The target is the RNA-binding S4 domain-containing protein from Parvularcula, and the binder is a nanobody; residues in both are numbered sequentially along the chains shown here.

Target: MSEGEESARLDKWLWAVRIFKTRALAAKIISGKSPRIARNGQTLRTDKPGFKLRIGDQVTVMRGKELFVLEVLDLPGRRVSAPEAQSCYINHAEGEESHARPSTEQPTR

Starting binder: DVQLVESGGGVVQPGGSLRLSCVASGYTSGIRVMGWYRQAPGKEREKVAHITYNGRTYYADSAKGRFTISRDESKNTVYLQMNSLRPEDTAAYYCRALSGPIGRSYWGQGTLVTVSS

Predicted starting complex, target first:
């Protein structure tokens, strides 16, 4: 049986998908930097490491100088391997070559 | 590089069904997620469903209970079974693949679905 959850703690998720090396570091960053969460067209900041994250949320967080804009795709119940972690989110802050949109706003036809 | 080709779109009456297919080719071993998005005229593109390499699925609220995403055993083809179609499902439907390790994203050219009476 898969370990899918309807929600997960933000600190646990950021650690589980390898954005931060430890859960304690994730919790410290959340408390100190108040990352943004976008959900259902609304954006809020949270300083709560236990904020309940859901699939479909977008998390904006800094790791040092590196910006992450993470669309949540899955909520693993444990820290996963690097390949599995890449299946759990899309990082919209990646460079042009990794997520560049076509020159038109939408594909034709 | 990964190429995605969608098929299965068409015109159908409300309440009808369609099955979309997306075939991935090229360097497919790195694909970790495949999914379907749609864009109606004048609207922003929205996620419909995705399936991860380990088989976990996700559906947008608008799709739950009516649409089913699946993949073949080779994991190079994904399907979207769309049942109980409504006029608001009219859109261009796009296949998307997310490849690792850098998280590159690839899009198909789209297939048009029109639901009208």
């Amino acid at each position: 049986m898969s370990e899918g959850e309807e929600s997960a703690r933000l600190d646990k998720w950021l650690w589980a998908v390898r954005i931060f090396k430890t859960r304690a570091l994730a919790a410290k960053i959340i408390s100190g930097k108040s990352p943004r969460i976008a959900r259902n067209g609304q954006t809020l900041r949270t300083d709560k490491p236990g904020f309940k994250l859901r699939i479909g949320d977008q998390v904006t967080v800094m790791r040092g100088k590196e910006l992450f804009v993470l669309e949540v795709l899955d909520l693993p119940g444990r820290r996963v391997s690097a390949p599995e972690a890449q299946s759990c989110y899309i990082n919209h802050a990646e460079g042009e070559e990794s997520h560049a949109r076509p020159s038109t706003e939408q594909p034709t036809r | 590089d990964v190429q995605l080709v969608e098929s299965g779109g068409g015109v159908v009456q409300p309440g009808g069904s369609l099955r979309l297919s997306c075939v991935a080719s090229g360097y497919t071993s790195g694909i970790r997620v495949m999914g379907w998005y749609r864009q109606a005229p004048g609207k922003e593109r929205e996620k419909v469903a995705h399936i991860t390499y380990n088989g976990r699925t996700y559906y947008a609220d608008s799709a739950k209970g009516r649409f089913t995403i699946s993949r073949d055993e080779s994991k190079n083809t994904v399907y979207l079974q769309m049942n109980s179609l409504r006029p608001e499902d009219t859109a261009a439907y796009y296949c998307r693949a997310l490849s690792g390790p850098i998280g590159r994203s690839y899009w198909g050219q789209g297939t048009l679905v029109t639901v009208s009476s």

All the structures and binding effects described below come from computation; none has been measured in a laboratory.

## Candidate 1: G103Q

The first template is the starting binder itself. The substitution is G103Q, in CDR3. Glycine has no side chain to offer, and G103 only just reaches E94 of the target.

Predicted binding affinity following G103Q turns out unchanged, so the template stays as it is. This is a little surprising, because the modelled Q103 side chain hydrogen-bonds to the target's backbone at Q86, Y89 and N91. The contacts alone don't explain why that brings no predicted gain.

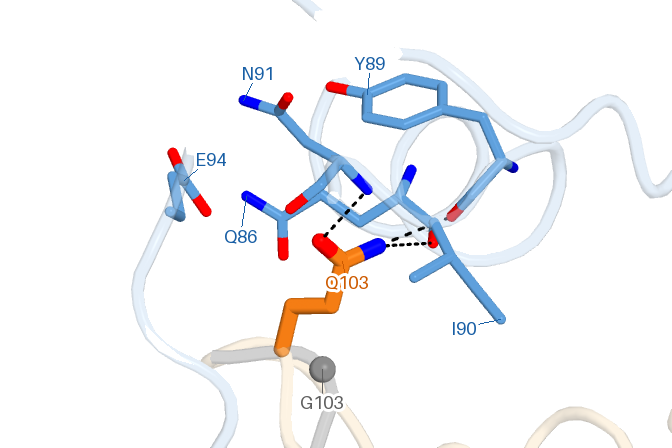
The binder's G103Q substitution, with the old side chain in gray, the new one in orange and target residues Q86, Y89, I90, N91 and E94 in blue. Dashes in these pictures mark polar contacts in a single prediction; the text counts only contacts that most of the models share.

## Candidate 2: N54Y, Y58H and S105E

Three substitutions arrive together. In CDR2, N54 has no lasting contact with the target, while Y58 rests against the target's I55. In CDR3, S105 comes only marginally close to the target's H99.

After N54Y, Y58H and S105E, the binder is predicted to bind more tightly, and this candidate becomes the template. Y54 now lies against the target's E84. H58 keeps I55 and adds contact with D74, including a hydrogen bond. E105 finds no stable partner.

The binder also settles into a shifted pose. R32 gains contact with the target's Q86 and L98 with its L73, while K47 loses a salt bridge to E71 and P101 loses a backbone hydrogen bond to Q86. A polar histidine plausibly suits the acidic D74 better than tyrosine does, but the three changes can't be separated.

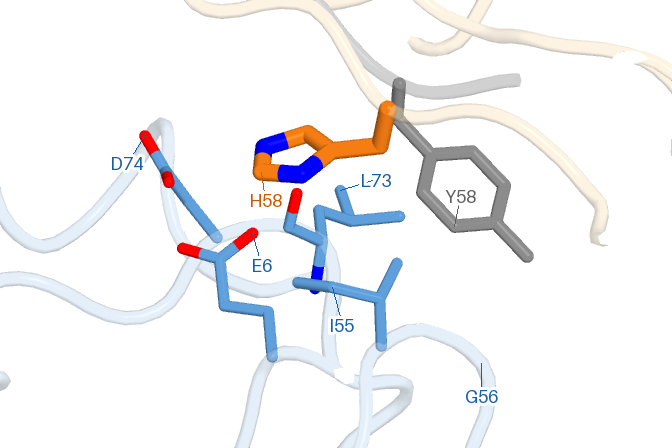
The binder's Y58H substitution beside target residues E6, I55, G56, L73 and D74.

## Candidate 3: Y54F and L98D

Y54F removes only a hydroxyl group from the CDR2 tyrosine that lies against the target's E84. L98D is more drastic: L98, in CDR3, sits against the target's L73 and I90, both hydrophobic.

Per the model, binding after Y54F and L98D moves downward relative to the template, which is kept. The new side chains can't be placed reliably, so there are no new contacts to read. A likely contributor is the negative charge that L98D brings to a greasy spot, though the pair was never split.

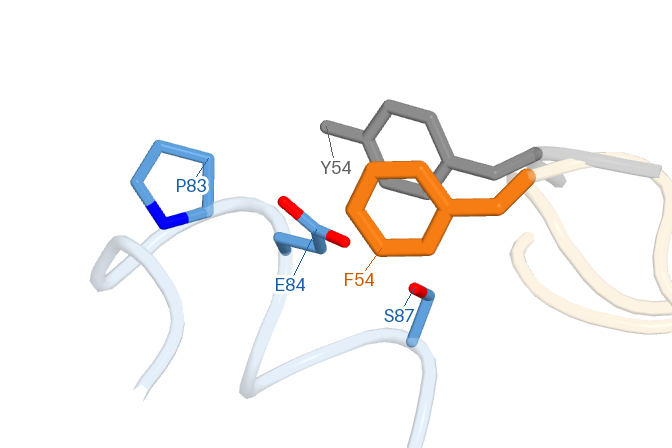
The binder's Y54F substitution, laid onto the earlier design's pose, near target residues P83, E84 and S87.

## Candidate 4: Y54V, H58M and L98I

This candidate changes three contact residues at once. Y54 lies against the target's E84, H58 touches I55 and D74 and hydrogen-bonds to D74, and L98 packs against L73 and I90. Valine is much smaller than tyrosine, methionine is hydrophobic where histidine is polar, and isoleucine is close to leucine in size and character.

The predicted change in binding for Y54V, H58M and L98I is a decrease, and the template stays. Again the model offers no trustworthy placement for the new side chains. One plausible cost is the hydrogen bond to D74, which methionine's side chain is poorly suited to replace, but the blame can't be assigned to any one change.

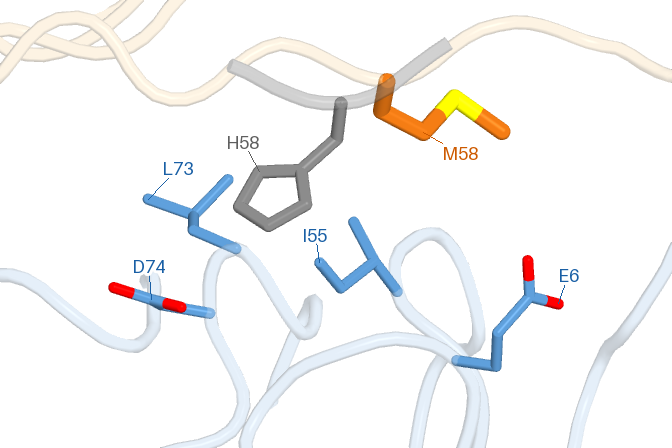
The binder's H58M substitution with target residues E6, I55, L73 and D74.

## Candidate 5: R96H

R96, in CDR3, forms a salt bridge with the target's E71. Here it alone is replaced, by histidine, which is shorter and usually mostly uncharged at neutral pH.

Predicted binding affinity following R96H turns out lower, so the template is unchanged. H96 makes only glancing contact with the target's I90, and the salt bridge is gone. The pose moves too, costing R32 its contact with Q86 and L98 its contact with L73. The likeliest reason is the loss of a full positive charge facing an acidic residue.

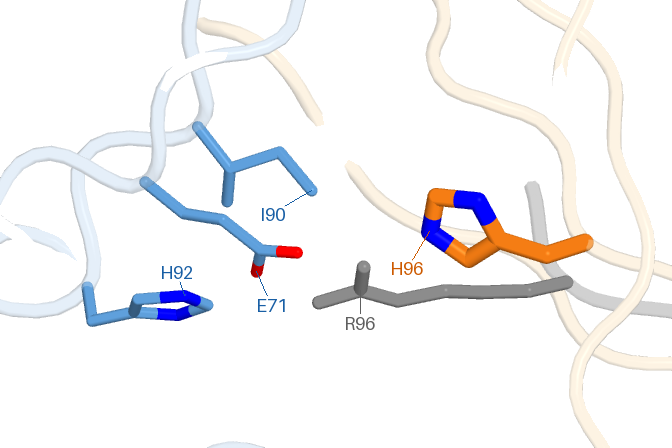
The binder's R96H substitution with target residues E71, I90 and H92.

## Candidate 6: T52N

T52, in CDR2, rests against the target's D74. The single substitution T52N swaps a hydroxyl side chain for a slightly larger amide.

After T52N, the binder is again predicted to bind more tightly, and it becomes the new template. In the shifted pose, N52 sits against the target's S87 instead of D74, and the framework residue W107 picks up contact with the target's P102. These are modest rearrangements, and they don't clearly account for the predicted gain.

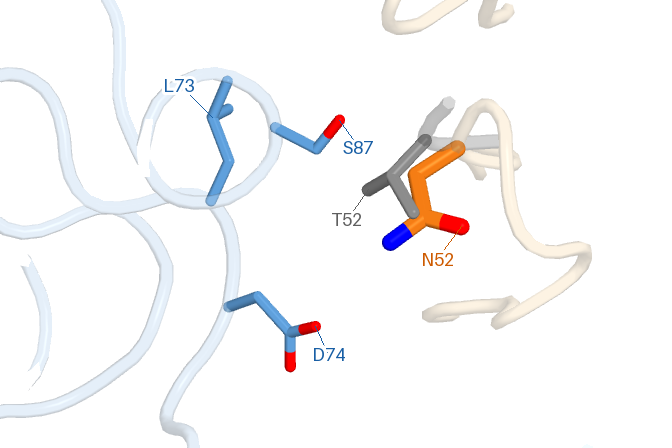
The binder's T52N substitution with target residues L73, D74 and S87.

## Candidate 7: S99D and G103Q

G103Q returns, now on a different template and paired with a second CDR3 change, S99D. S99 has no settled contact with the target, and G103 merely skims I90 and N91.

Per the model, binding after S99D and G103Q moves strongly upward relative to the template, and the pair is carried forward. Q103 hydrogen-bonds through its side chain to the target's backbone at Q86, Y89 and N91, and packs against Y89 and I90. D99 still touches nothing consistently. The pose shifts, with E105 now resting against I90 and L98 giving up L73.

Glutamine's polar amide is well suited to bonding with exposed backbone, which probably helps. Yet G103Q alone made no predicted difference on the first template, so the gain may depend on S99D, on the altered background, or on both.

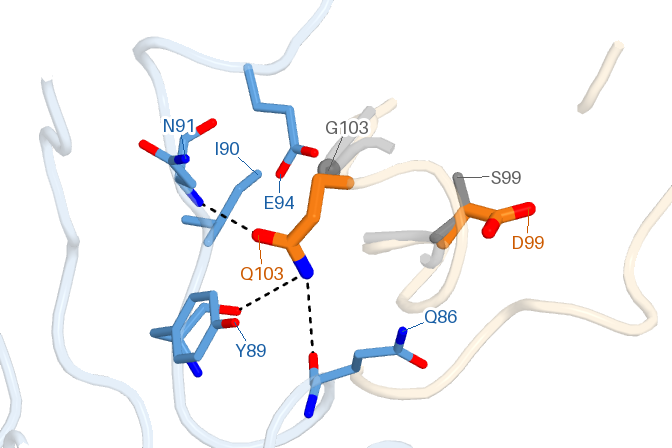
The binder's S99D and G103Q substitutions with target residues Q86, Y89, I90, N91 and E94.

## Candidate 8: L98R, G100E and E105K

All three changes fall in CDR3, and each introduces or reverses a charge. L98 and E105 both pack against the target's I90, while G100 passes close to Q86 without much contact.

The predicted change in binding for L98R, G100E and E105K is a large decrease, and the template stays. No side chain in the new set gets a dependable position. Putting a charged arginine where leucine met hydrophobic I90 is a likely part of the problem, but the other two changes may matter as much.

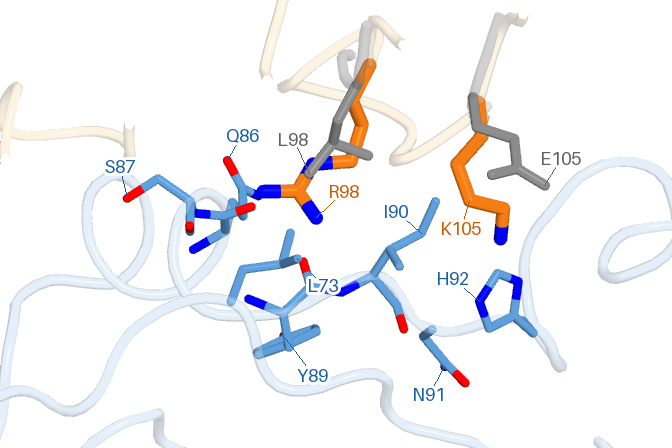
The binder's L98R and E105K substitutions, laid onto the earlier design's pose, with target residues L73, Q86, S87, Y89, I90, N91 and H92.

## Candidate 9: G100P and P101H

These neighbors in CDR3 both lie near the target's Q86, with only slight contact. The pair moves the proline one place along: G100P makes the backbone more rigid, and P101H frees it.

Predicted binding affinity following G100P and P101H turns out much lower, so the template holds. P100 actually gains contact with Q86, H101 still grazes it, and Y37 gains a hydrogen bond to E71. Against that, R32 loses S87, and Q103 loses its hydrogen bonds to the backbone of Q86 and Y89. A plausible reading is that the altered loop no longer presents Q103 well.

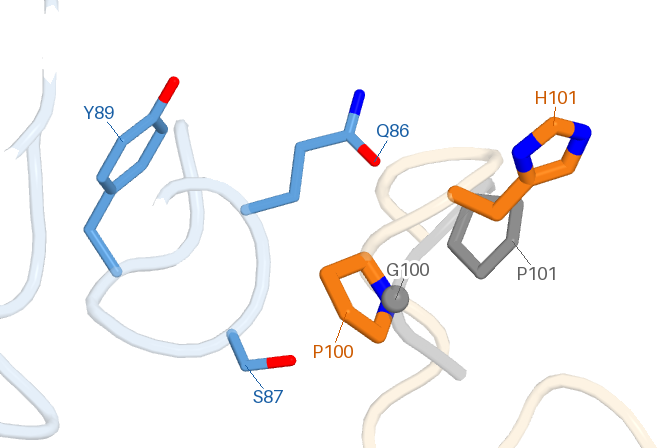
The binder's G100P and P101H substitutions with target residues Q86, S87 and Y89.

## Candidate 10: Y59F

Y59 sits in CDR2 but has no lasting contact with the target. Y59F removes its hydroxyl and keeps the aromatic ring.

After Y59F, the binder is predicted to bind about as before, and the template is kept. F59 makes no steady contact either, although the pose shifts somewhat. A small change away from the target would be expected to matter little.

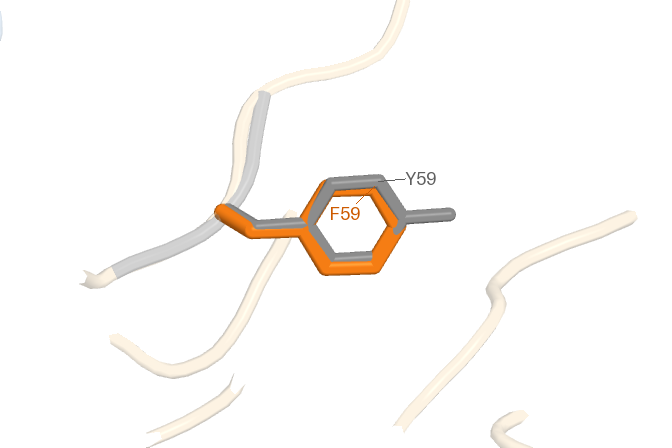
The binder's Y59F substitution, with the old binder laid onto the new pose and no target residue close enough to be drawn.

## Candidate 11: L98I

L98I was part of an earlier trio; here it is tested alone. In the current template, L98 packs against the target's I90. Isoleucine has the same number of atoms, but branches closer to the backbone.

Per the model, binding after L98I moves upward relative to the template, and the substitution is carried forward. I98 packs against both L73 and I90, in a slightly different pose. The branched shape probably fits between these two hydrophobic residues a little better.

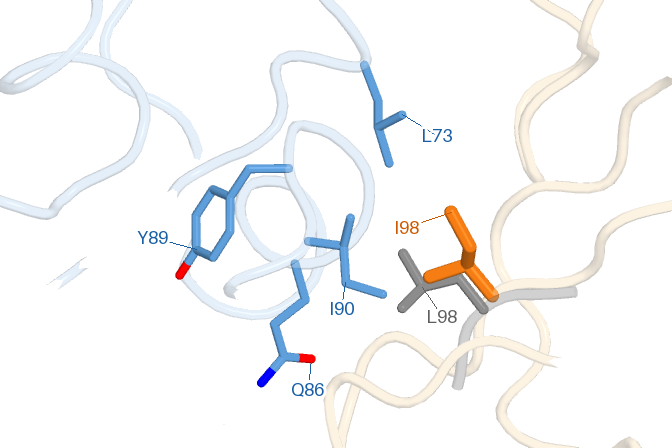
The binder's L98I substitution with target residues L73, Q86, Y89 and I90.

## Candidate 12: I102L and R104T

Both residues are in CDR3 and at the margin of the interface. I102 lightly touches the target's R101, and R104 lightly touches I90. R104T also removes a positive charge.

The predicted change in binding for I102L and R104T is none, and the template stays. L102 has no steady contact, and T104 still only brushes I90. With so little contact before or after, a neutral result is unsurprising.

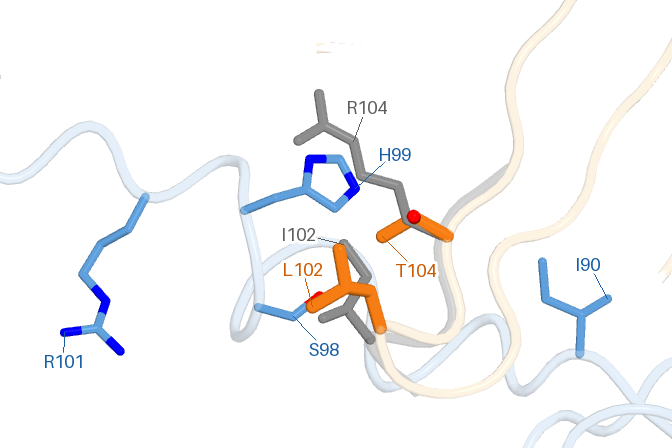
The binder's I102L and R104T substitutions with target residues I90, S98, H99 and R101.

## Candidate 13: Q103K

Q103 now hydrogen-bonds to the target's backbone at Q86, Y89 and N91, and packs against Y89 and I90. Q103K replaces the amide with a longer, positively charged side chain.

Predicted binding affinity following Q103K turns out much lower, so the template is unchanged. K103 lies against the target's acidic E94 instead, and all of Q103's contacts disappear. W107 gains contact with P102 as the pose shifts. The attraction to E94 apparently doesn't make up for the lost hydrogen bonds and packing.

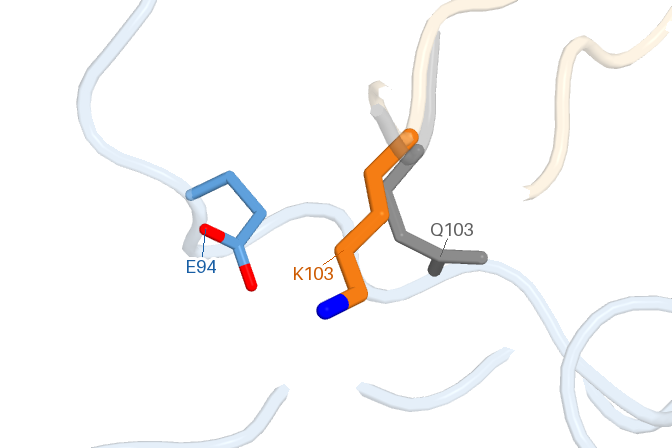
The binder's Q103K substitution, with the old binder laid onto the new pose, beside target residue E94.

## Candidate 14: V33I and R56Y

V33, in CDR1, packs against the target's S87. R56, in CDR2, makes salt bridges with both D74 and E84. V33I adds a little bulk, while R56Y trades a positive charge for an aromatic ring.

After V33I and R56Y, the binder is predicted to bind more loosely, and the template is kept. I33 now sits against D74, and Y56 against P83, E84 and S87. Q103 loses its packing on I90. Y56 touches plenty, but it can't form the salt bridges, which is the likelier cost; the part played by V33I is unknown.

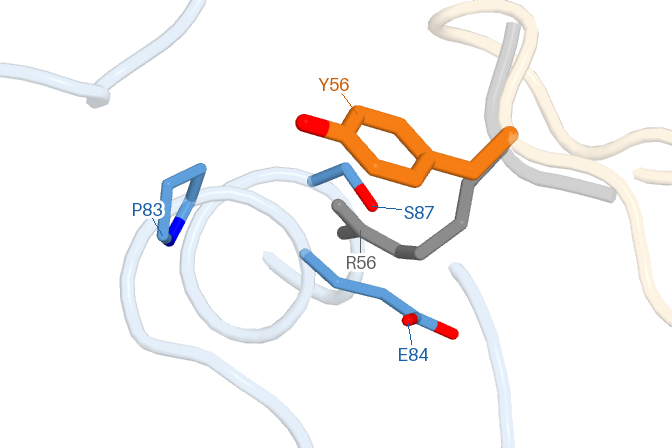
The binder's R56Y substitution, with the old binder laid onto the new pose, near target residues P83, E84 and S87.

## Candidate 15: I98G

I98 packs against the target's L73 and I90. I98G strips the side chain away.

Per the model, binding after I98G moves downward relative to the template, which remains in place. G98 only grazes I90. The pose shifts, and R32 gains Q86 while V33 gains L73 and I90. However, N52 loses its hydrogen bond to D74, and Q103 loses both its bond to the backbone of Y89 and its packing on I90. The missing hydrophobic side chain is the simplest explanation.

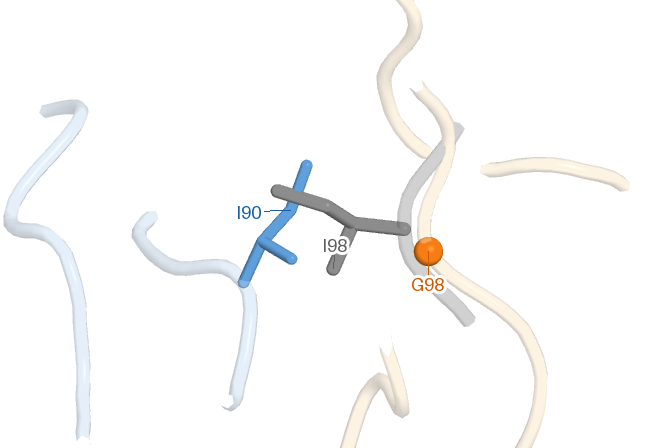
The binder's I98G substitution, with the old binder laid onto the new pose, beside target residue I90.

## Candidate 16: N52Y and Q103Y

N52 hydrogen-bonds to the target's D74, and Q103 has its hydrogen bonds to the target's backbone and its packing on Y89 and I90. This pair replaces both amides with large aromatic side chains.

The predicted change in binding for N52Y and Q103Y is a large decrease, and the template stays. The model settles on no clear position for either tyrosine. Bulky rings probably can't stand in for the two amides, though which swap costs more is unresolved.

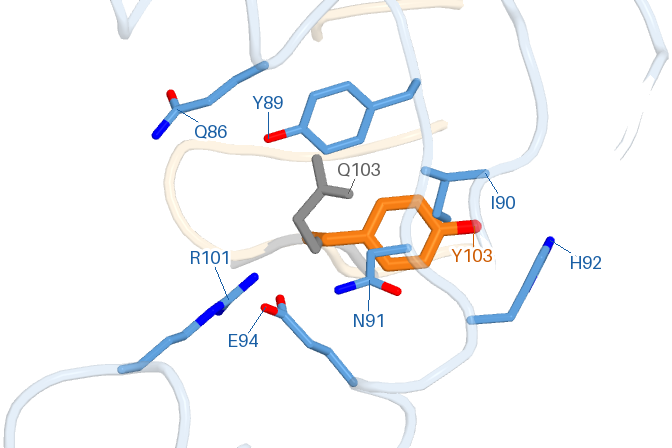
The binder's Q103Y substitution, laid onto the earlier design's pose, with target residues Q86, Y89, I90, N91, H92, E94 and R101.

## The final design

The best design is the one that L98I produced. It carries T52N, N54Y, Y58H, L98I, S99D, G103Q and S105E, and is predicted to bind far more tightly than the starting binder.

Final binder: DVQLVESGGGVVQPGGSLRLSCVASGYTSGIRVMGWYRQAPGKEREKVAHINYYGRTHYADSAKGRFTISRDESKNTVYLQMNSLRPEDTAAYYCRAIDGPIQREYWGQGTLVTVSS

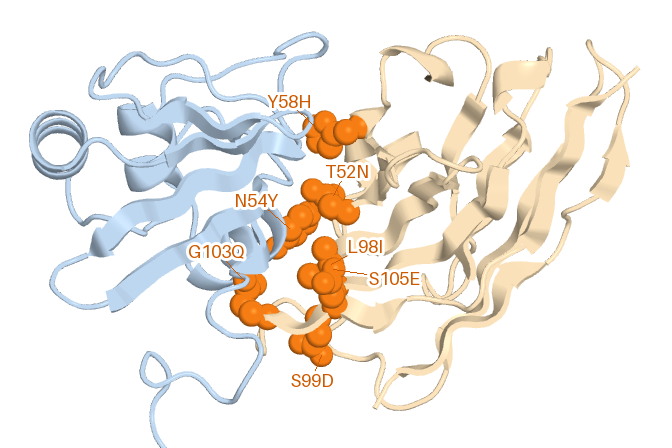
The whole final complex, with the target in pale blue, the binder in pale orange and the side chains that differ from the start as orange spheres.

## What this target wants from a binder

The predictions favor a hydrophobic center with polar and positively charged residues around it. At binder position 98, facing the target's L73 and I90, they favor a branched aliphatic side chain. Isoleucine does better than leucine when tested alone, though it also appeared in a losing trio on an earlier template, and glycine does worse. Aspartate and arginine appear only in losing combinations.

Position 103 favors glutamine, which reaches the target's backbone at Q86, Y89 and N91. Lysine alone is predicted to be much worse there, and tyrosine fares badly as part of a pair. The benefit of glutamine over glycine seems to depend on the rest of the design.

The target's acidic residues call for positive charge. R96 pairs with E71, and weakening that charge is costly in the model. R56 pairs with D74 and E84, and its loss probably hurts, though it was tested only alongside V33I. K64 also pairs with E6 in the final model, but was never varied.

Near D74, polar side chains look best: N52 and H58 both hydrogen-bond to it. Y54 lies against E84, but its own value was never isolated. H50, also untested, packs on L73 and bonds to its backbone.

Avoid placing charge against L73 and I90, and be wary of altering the loop at G100 and P101. Positions 59, 102 and 104 appear tolerant of the mild changes tried, so they offer little leverage. E105 remains an open question: it packs on I90 but sits close to the like-charged E71.